Student: This site on Cupin, from Corynebacterium, has a tyrosine on a helix, along with greasy strands and histidine-bearing loops. The target sequence is MADWTYIDGLADAHPGIEKTNYEIPRTDIKQAKPEVDLRGVTDGARVIRLAFRDGDVMPDHHAAAPILIMGQTGTVDISVEGADAPVTVTPGTGLHIGAKITHSLTALESATVTLLVLD

The starting minibinder is SEENLTEEEKELVKYFANVWIEFILFDGLGDLSEEKQAEIMFEKIKEYVGGDAKYALKILKQVLKRLQ

Computed backbone of the complex, before any changes:
Amino acid sequence: MADWTYIDGLADAHPGIEKTNYEIPRTDIKQAKPEVDLRGVTDGARVIRLAFRDGDVMPDHHAAAPILIMGQTGTVDISVEGADAPVTVTPGTGLHIGAKITHSLTALESATVTLLVLD
Amino acid sequence: SEENLTEEEKELVKYFANVWIEFILFDGLGDLSEEKQAEIMFEKIKEYVGGDAKYALKILKQVLKRLQ
């Protein structure tokens, strides 16, 4: 393995495209979930892009390992089990969440975050 | 390795690696043993490729390599 690894694409937006029929306009965007995209695996971390459309939600869940969530674009609110209020994550900020701690994410606008699964 | 895969197979491996991560994040798959996770993902891949168990196993092995 090389002494270093370059990881790109972390700020790429959700690829969700409103499908249109030229004769009958429509949207097939039914789900409110972010796109999940594995961008790299390094020693001790899986590096994942989570890309949210405005209002997309990652509902209550937990990871088996600790995670670190870092803002890349836009604004995401993170609700964490035991916290009094959501934590707002924007570019230049991050949030570490311990293994098996329940949390959810809500995009307040189109947003991307970098998720590190520390396993 | 990815070098032994067609472009279509590389995209399929990427797709199922992302599906696996999605189930870990949204559906609690990560709480199960690695063997149980692989069993569940094998069945999903097999269904997607029309029941071809040999091909599904080939894809699963590459997905596992990608996740590590």

How does it sit there?

Tutor: All structures and outcomes here are computed, and none has been measured. The binder's first helix makes most of the contact. Its Asn18 hydrogen-bonds to target Asp37 and the backbone of Leu38, while its Ile21, Glu22, Leu25 and Phe26 gather around target Val36. In a binder loop, Asp31 hydrogen-bonds to target His62.

Student: Does mutating Tyr15 to Asp and Glu47 to Lys weaken the interaction?

Tutor: No, it is predicted to tighten, and this mutant becomes the baseline. Tyr15, on the first helix, has no lasting target contact, whereas Asp15 rests against target Tyr22. Binder Glu22 also gains a salt bridge to target Lys33. Position 47, on the second helix, stays out of contact, though neither mutation can be credited alone.

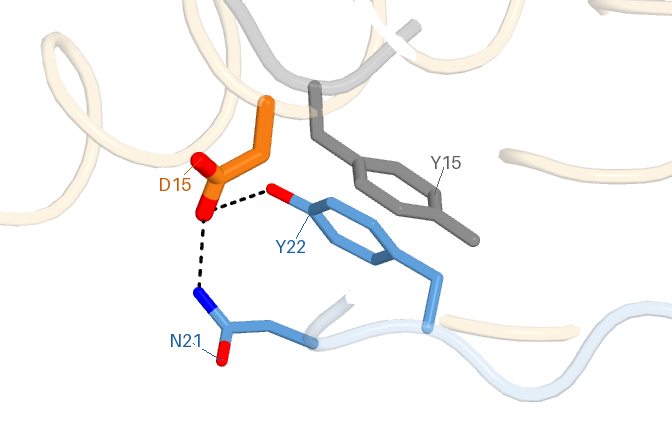
Tyr15 to Asp near target Asn21 and Tyr22, with the old side chain gray, the new one orange and target residues blue. These views use one predicted model apiece and draw its polar contacts as dashes; the description keeps to bonds found in a majority of the models.

Student: Would Leu12 to Ala with Asn18 to Val hurt how the binder sticks?

Tutor: Yes, it's predicted to hurt badly, and the mutant cannot be placed reliably. Leu12 only grazes target Tyr22, but Asn18 bonds to target Asp37 and Leu38. Valine's side chain cannot hydrogen-bond, which makes it the likelier cause.

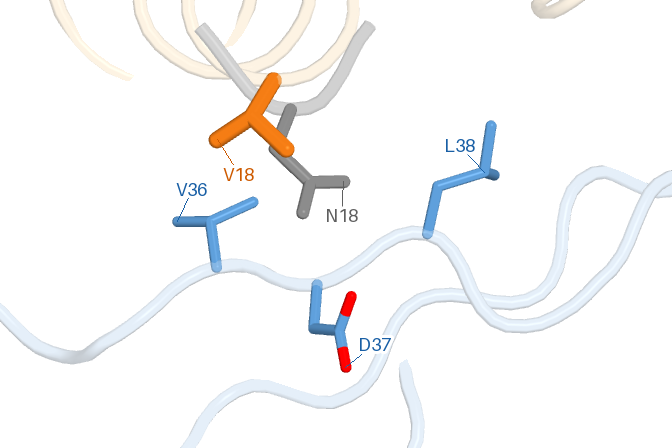
Asn18 to Val, with target Val36, Asp37 and Leu38.

Student: Is Ile21 to Glu with Leu25 to Lys harmful or helpful?

Tutor: Harmful, by the prediction. Ile21 lies against target Val36, Leu38 and Ile48, and Leu25 against Val36, Met58 and Leu115. Neither replacement holds a contact, and the binder sits differently. Charges are probably too costly to bury on this greasy surface.

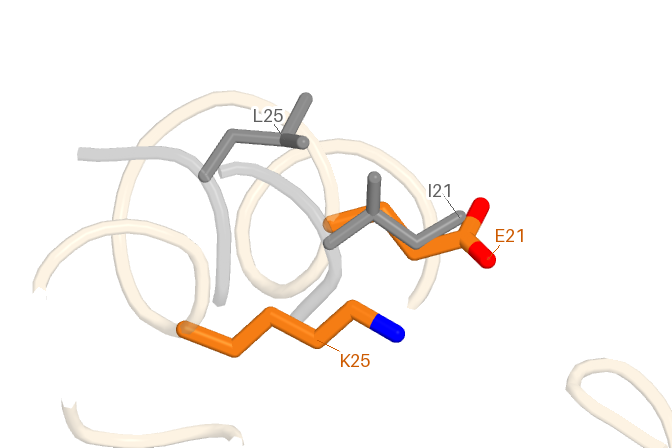
Leu25 to Lys and Ile21 to Glu, with the old binder laid onto the new pose and no target residue near enough to draw.

Student: How would Gly30 to Arg change the binder's engagement?

Tutor: It weakens the modelled engagement. This loop glycine just brushes target Ala64, while arginine leans on target His61 and His62. Binder Arg66 gains a hydrogen bond to the target's Leu38 backbone, but Glu22 loses its bridge to Lys33. Added contact need not help, and the loop may depend on glycine's flexibility.

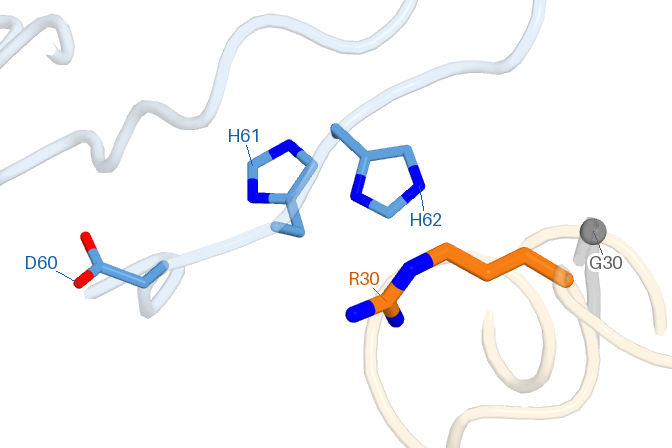
Gly30 to Arg, with target Asp60, His61 and His62.

Student: Does Asp27 to Glu with Tyr48 to Leu disrupt association?

Tutor: No, predicted association is about the same, so the baseline stays. Neither acid at binder position 27 holds a target contact. Leucine gives up the contact that Tyr48, on the second helix, makes with target Tyr22, suggesting that it is dispensable.

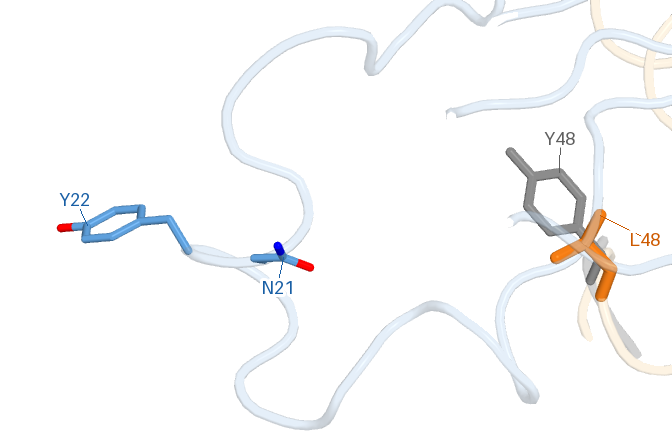
Tyr48 to Leu, with target Asn21 and Tyr22.

Student: With Glu11 to Arg and Ile21 to Val, is the binder stronger or weaker than the baseline?

Tutor: Weaker, as computed. Arg11 hydrogen-bonds to target Tyr22, which Glu11 hardly reaches, and Val21 keeps isoleucine's contacts with target Val36, Leu38 and Ile48. The contacts don't explain the loss.

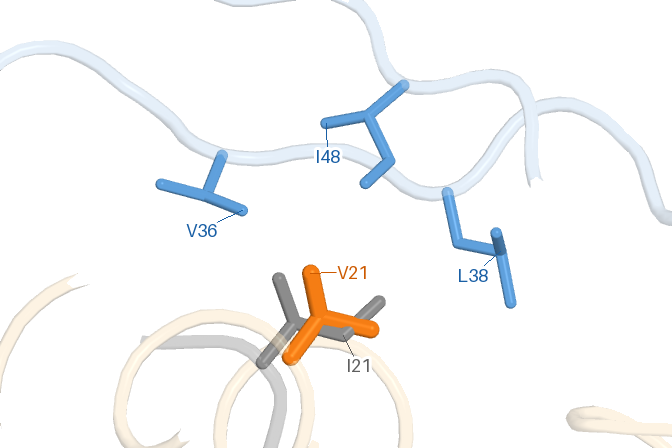
Ile21 to Val, with target Val36, Leu38 and Ile48.

Student: Does Ile24 to Glu weaken the interaction?

Tutor: No, the predicted interaction tightens, making this the new baseline. Ile24, on the first helix, has no regular partner, but glutamate forms a salt bridge with target Arg46. That plausibly outweighs having the negative target Asp119 nearby. Neighbors adjust too: binder Asn18 reaches Val36, Phe26 trades Lys33 for His61, and Leu25 leaves Val36 and Met58.

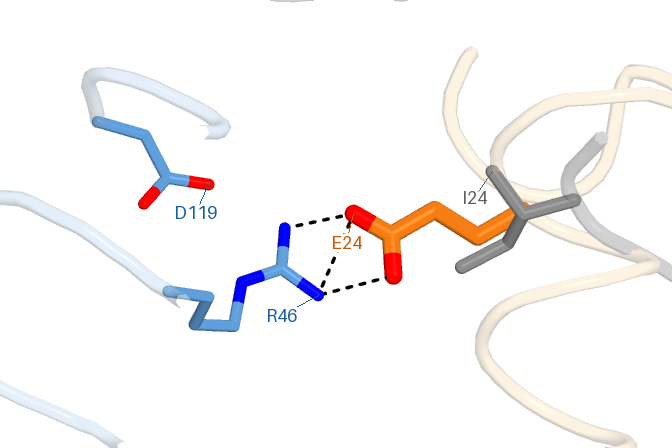
Ile24 to Glu, with target Arg46 and Asp119.

Student: Would Phe26 to Ser with Asp31 to Tyr hurt binding?

Tutor: Yes, the predicted loss is large. Phe26 covers target Val36, Met58 and His61, whereas little serine only skims Asp60 and His61. Tyr31 preserves the hydrogen bond and packing with target His62, so suspicion falls mainly on the missing hydrophobic bulk at position 26.

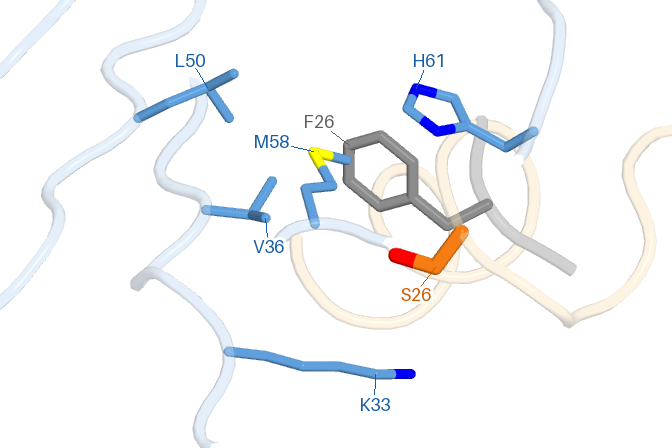
Phe26 to Ser, with target Lys33, Val36, Leu50, Met58 and His61.

Student: Is Asp15 to Phe with Gly30 to Ala harmful or helpful?

Tutor: It's expected to be harmful. In this baseline, Asp15 forms a salt bridge with target Lys19 and a hydrogen bond with Tyr22. Phenylalanine can do neither and settles against target Thr20. Ala30 brushes target Ala64 just as glycine does, but may stiffen the loop. Either mutation could be responsible.

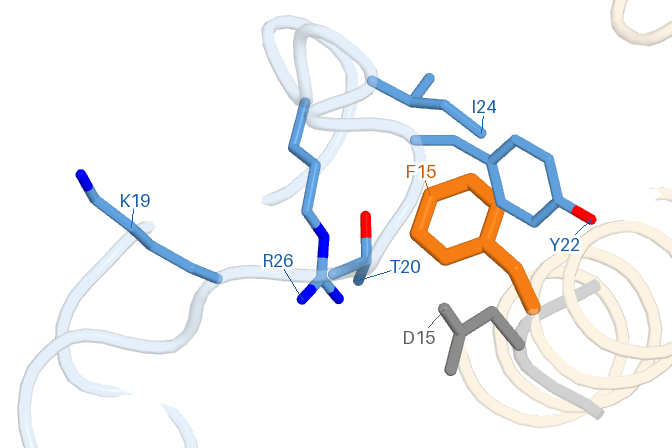
Asp15 to Phe, with target Lys19, Thr20, Tyr22, Ile24 and Arg26.

Student: How would Asp27 to Lys change engagement?

Tutor: It leaves predicted engagement essentially unchanged, and the baseline stands. Asp27 only grazes target Lys33, and lysine puts a like charge near it. Long, flexible side chains at the rim can turn toward water, which may soften the repulsion.

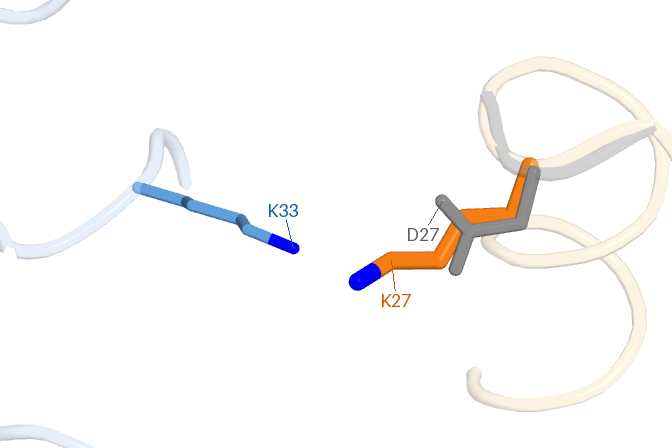
Asp27 to Lys, with target Lys33.

Student: Does Asp15 to Tyr with Ile21 to Val disrupt association?

Tutor: No, modelled association is about the same, and neither mutation is kept. Tyr15 loses aspartate's bonds to target Lys19 and Tyr22, while Val21 retains target Leu38 and Ile48 but not Val36. So Asp15 seems inessential and valine tolerable here, which cautions against blaming those positions alone for the earlier losses.

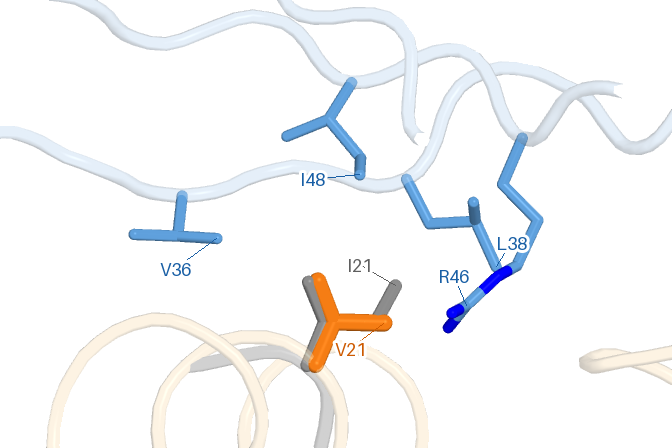
Ile21 to Val, with target Val36, Leu38, Arg46 and Ile48.

Student: Does Leu25 to Asp with Tyr48 to Asn give a stronger binder or a weaker one?

Tutor: A much weaker one, the prediction says. Leu25 now rests on target Val117, whereas aspartate makes only glancing contacts there and nearby. The binder shifts, and its Asp31 stops packing against target His62. Asn48 keeps target Tyr22 but loses Asn21. Since position 48 tolerates leucine in an earlier mutant, a charge on the greasy patch is the likelier problem.

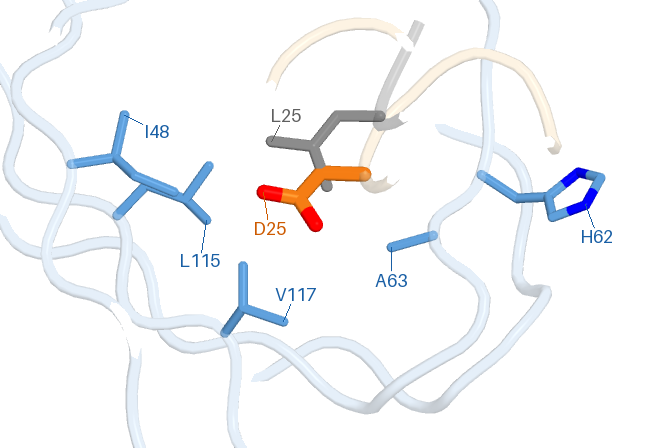
Leu25 to Asp, with target Ile48, His62, Ala63, Leu115 and Val117.

Student: Does Phe16 to Gln weaken the interaction?

Tutor: Yes, it weakens the predicted interaction sharply, leaving no dependable placement for the binder. Phe16, on the first helix, nestles against target Tyr22 and Ile24. Polar glutamine is probably a poor substitute in such nonpolar surroundings.

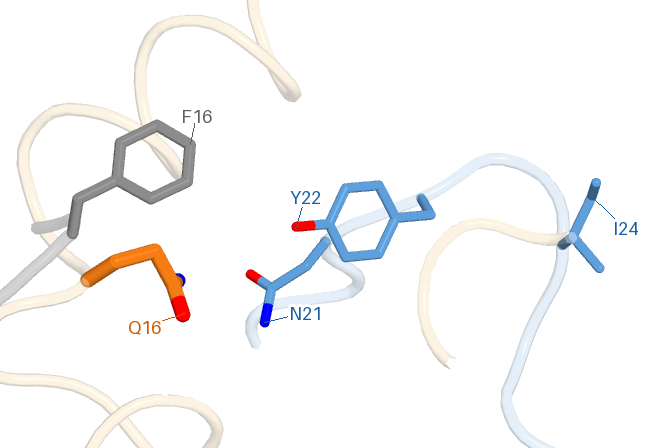
Phe16 to Gln, with target Asn21, Tyr22 and Ile24.

Student: Would Phe16 to Leu hurt?

Tutor: No, likely no real effect on predicted binding, so Phe16 stays. Leucine holds neither target Tyr22 nor Ile24, so those contacts alone can't explain the glutamine result. Hydrophobic character seems to matter more than the ring, perhaps because it supports the binder's own fold.

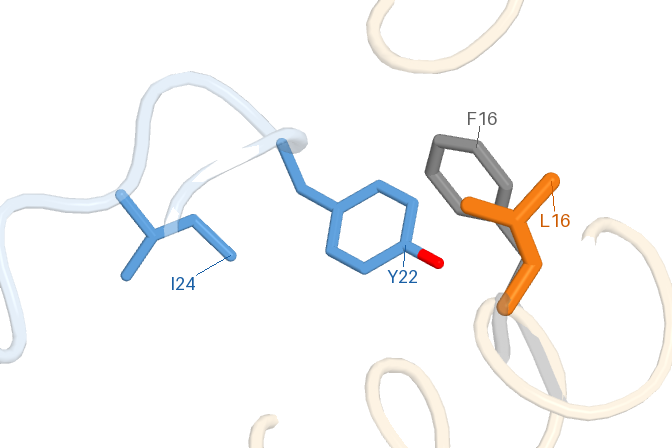
Phe16 to Leu, with target Tyr22 and Ile24.

Student: Is Glu22 to Val with Phe26 to Met harmful or helpful?

Tutor: Helpful, as modelled, and both join the baseline. Val22 gives up glutamate's salt bridge, here with target Arg26, but keeps target Val36, a natural nonpolar partner. Met26 stays on target Met58 and exchanges Val36 and His61 for Pro59. Binder Phe23 also gains target Pro25, and Leu25 regains Met58. A better hydrophobic fit may explain the gain, which belongs to the pair.

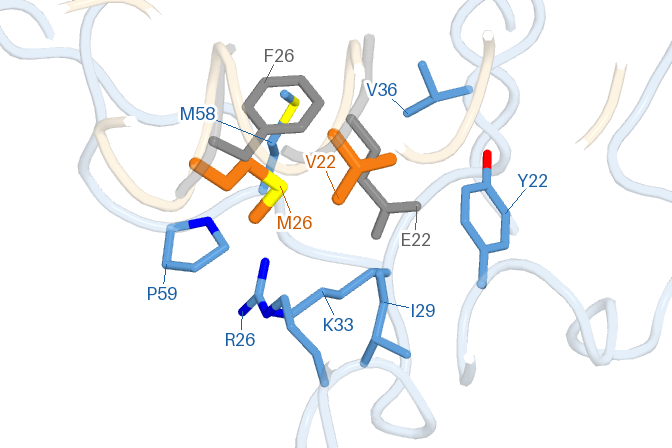
Phe26 to Met and Glu22 to Val, with target Tyr22, Arg26, Ile29, Lys33, Val36, Met58 and Pro59.

Student: How would Asp15 to Arg with Asp31 to Gln change engagement?

Tutor: It weakens the computed engagement. Asp15 has no persistent contact in this baseline, and arginine merely brushes target Lys19, Asn21 and Glu23. Gln31 keeps the hydrogen bond to target His62 but loses the packing against it. That looser fit, or the loss of negative charge, could be the cause.

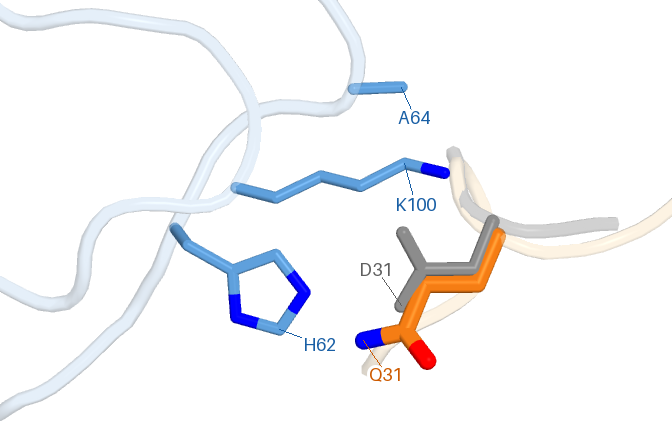
Asp31 to Gln, with target His62, Ala64 and Lys100.

Student: Does Asn18 to Ile with Leu25 to Asn disrupt association?

Tutor: Yes, predicted association is severely disrupted, and the binder's position becomes uncertain. Isoleucine cannot make Asn18's hydrogen bonds to target Asp37 and Leu38, and asparagine puts a polar group where Leu25 meets target Met58 and Ala63. Both plausibly mismatch their surroundings.

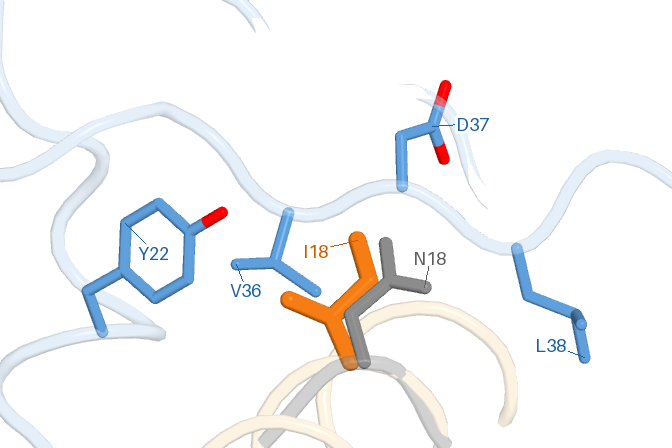
Asn18 to Ile, with the mutant laid onto the earlier design's pose and target Tyr22, Val36, Asp37 and Leu38 drawn.

Student: Which design comes out best overall?

Tutor: The one carrying Tyr15 to Asp, Glu47 to Lys, Ile24 to Glu, Glu22 to Val and Phe26 to Met. It is predicted to bind far better than the start, with a confidently modelled interface. Its sequence is SEENLTEEEKELVKDFANVWIVFELMDGLGDLSEEKQAEIMFEKIKKYVGGDAKYALKILKQVLKRLQ

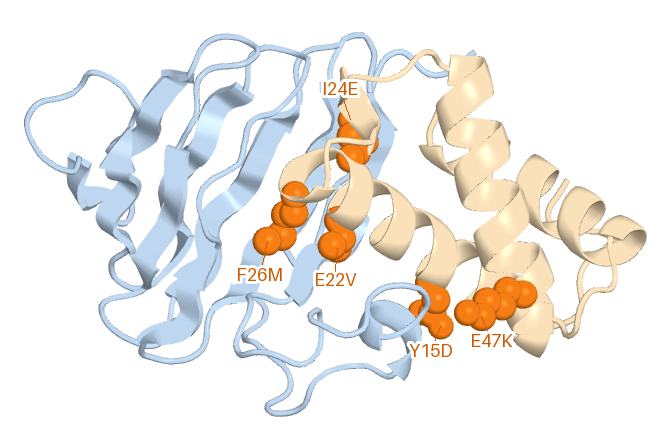
The whole final complex, with the target pale blue, the binder pale orange and side chains that differ from the start as orange spheres.

Student: So what does this target want from a binder?

Tutor: The predictions favor a helix with a hydrophobic face: binder Ile21 and Val22 on the patch around target Val36, and Leu25 and Met26 around Met58. Polar partners flank it, with binder Asn18 bonding to Asp37 and the Leu38 backbone, Glu24 pairing with Arg46, and Asp31 against His62. They also favor a sizable hydrophobic residue at binder position 16 and glycine at 30, while position 27 tolerates either charge.

They disfavor glutamine at 16 and arginine at 30. Judging from paired mutations only, they also argue against nonpolar residues at 18, charge at 21, polar or charged residues at 25, and a small polar residue at 26.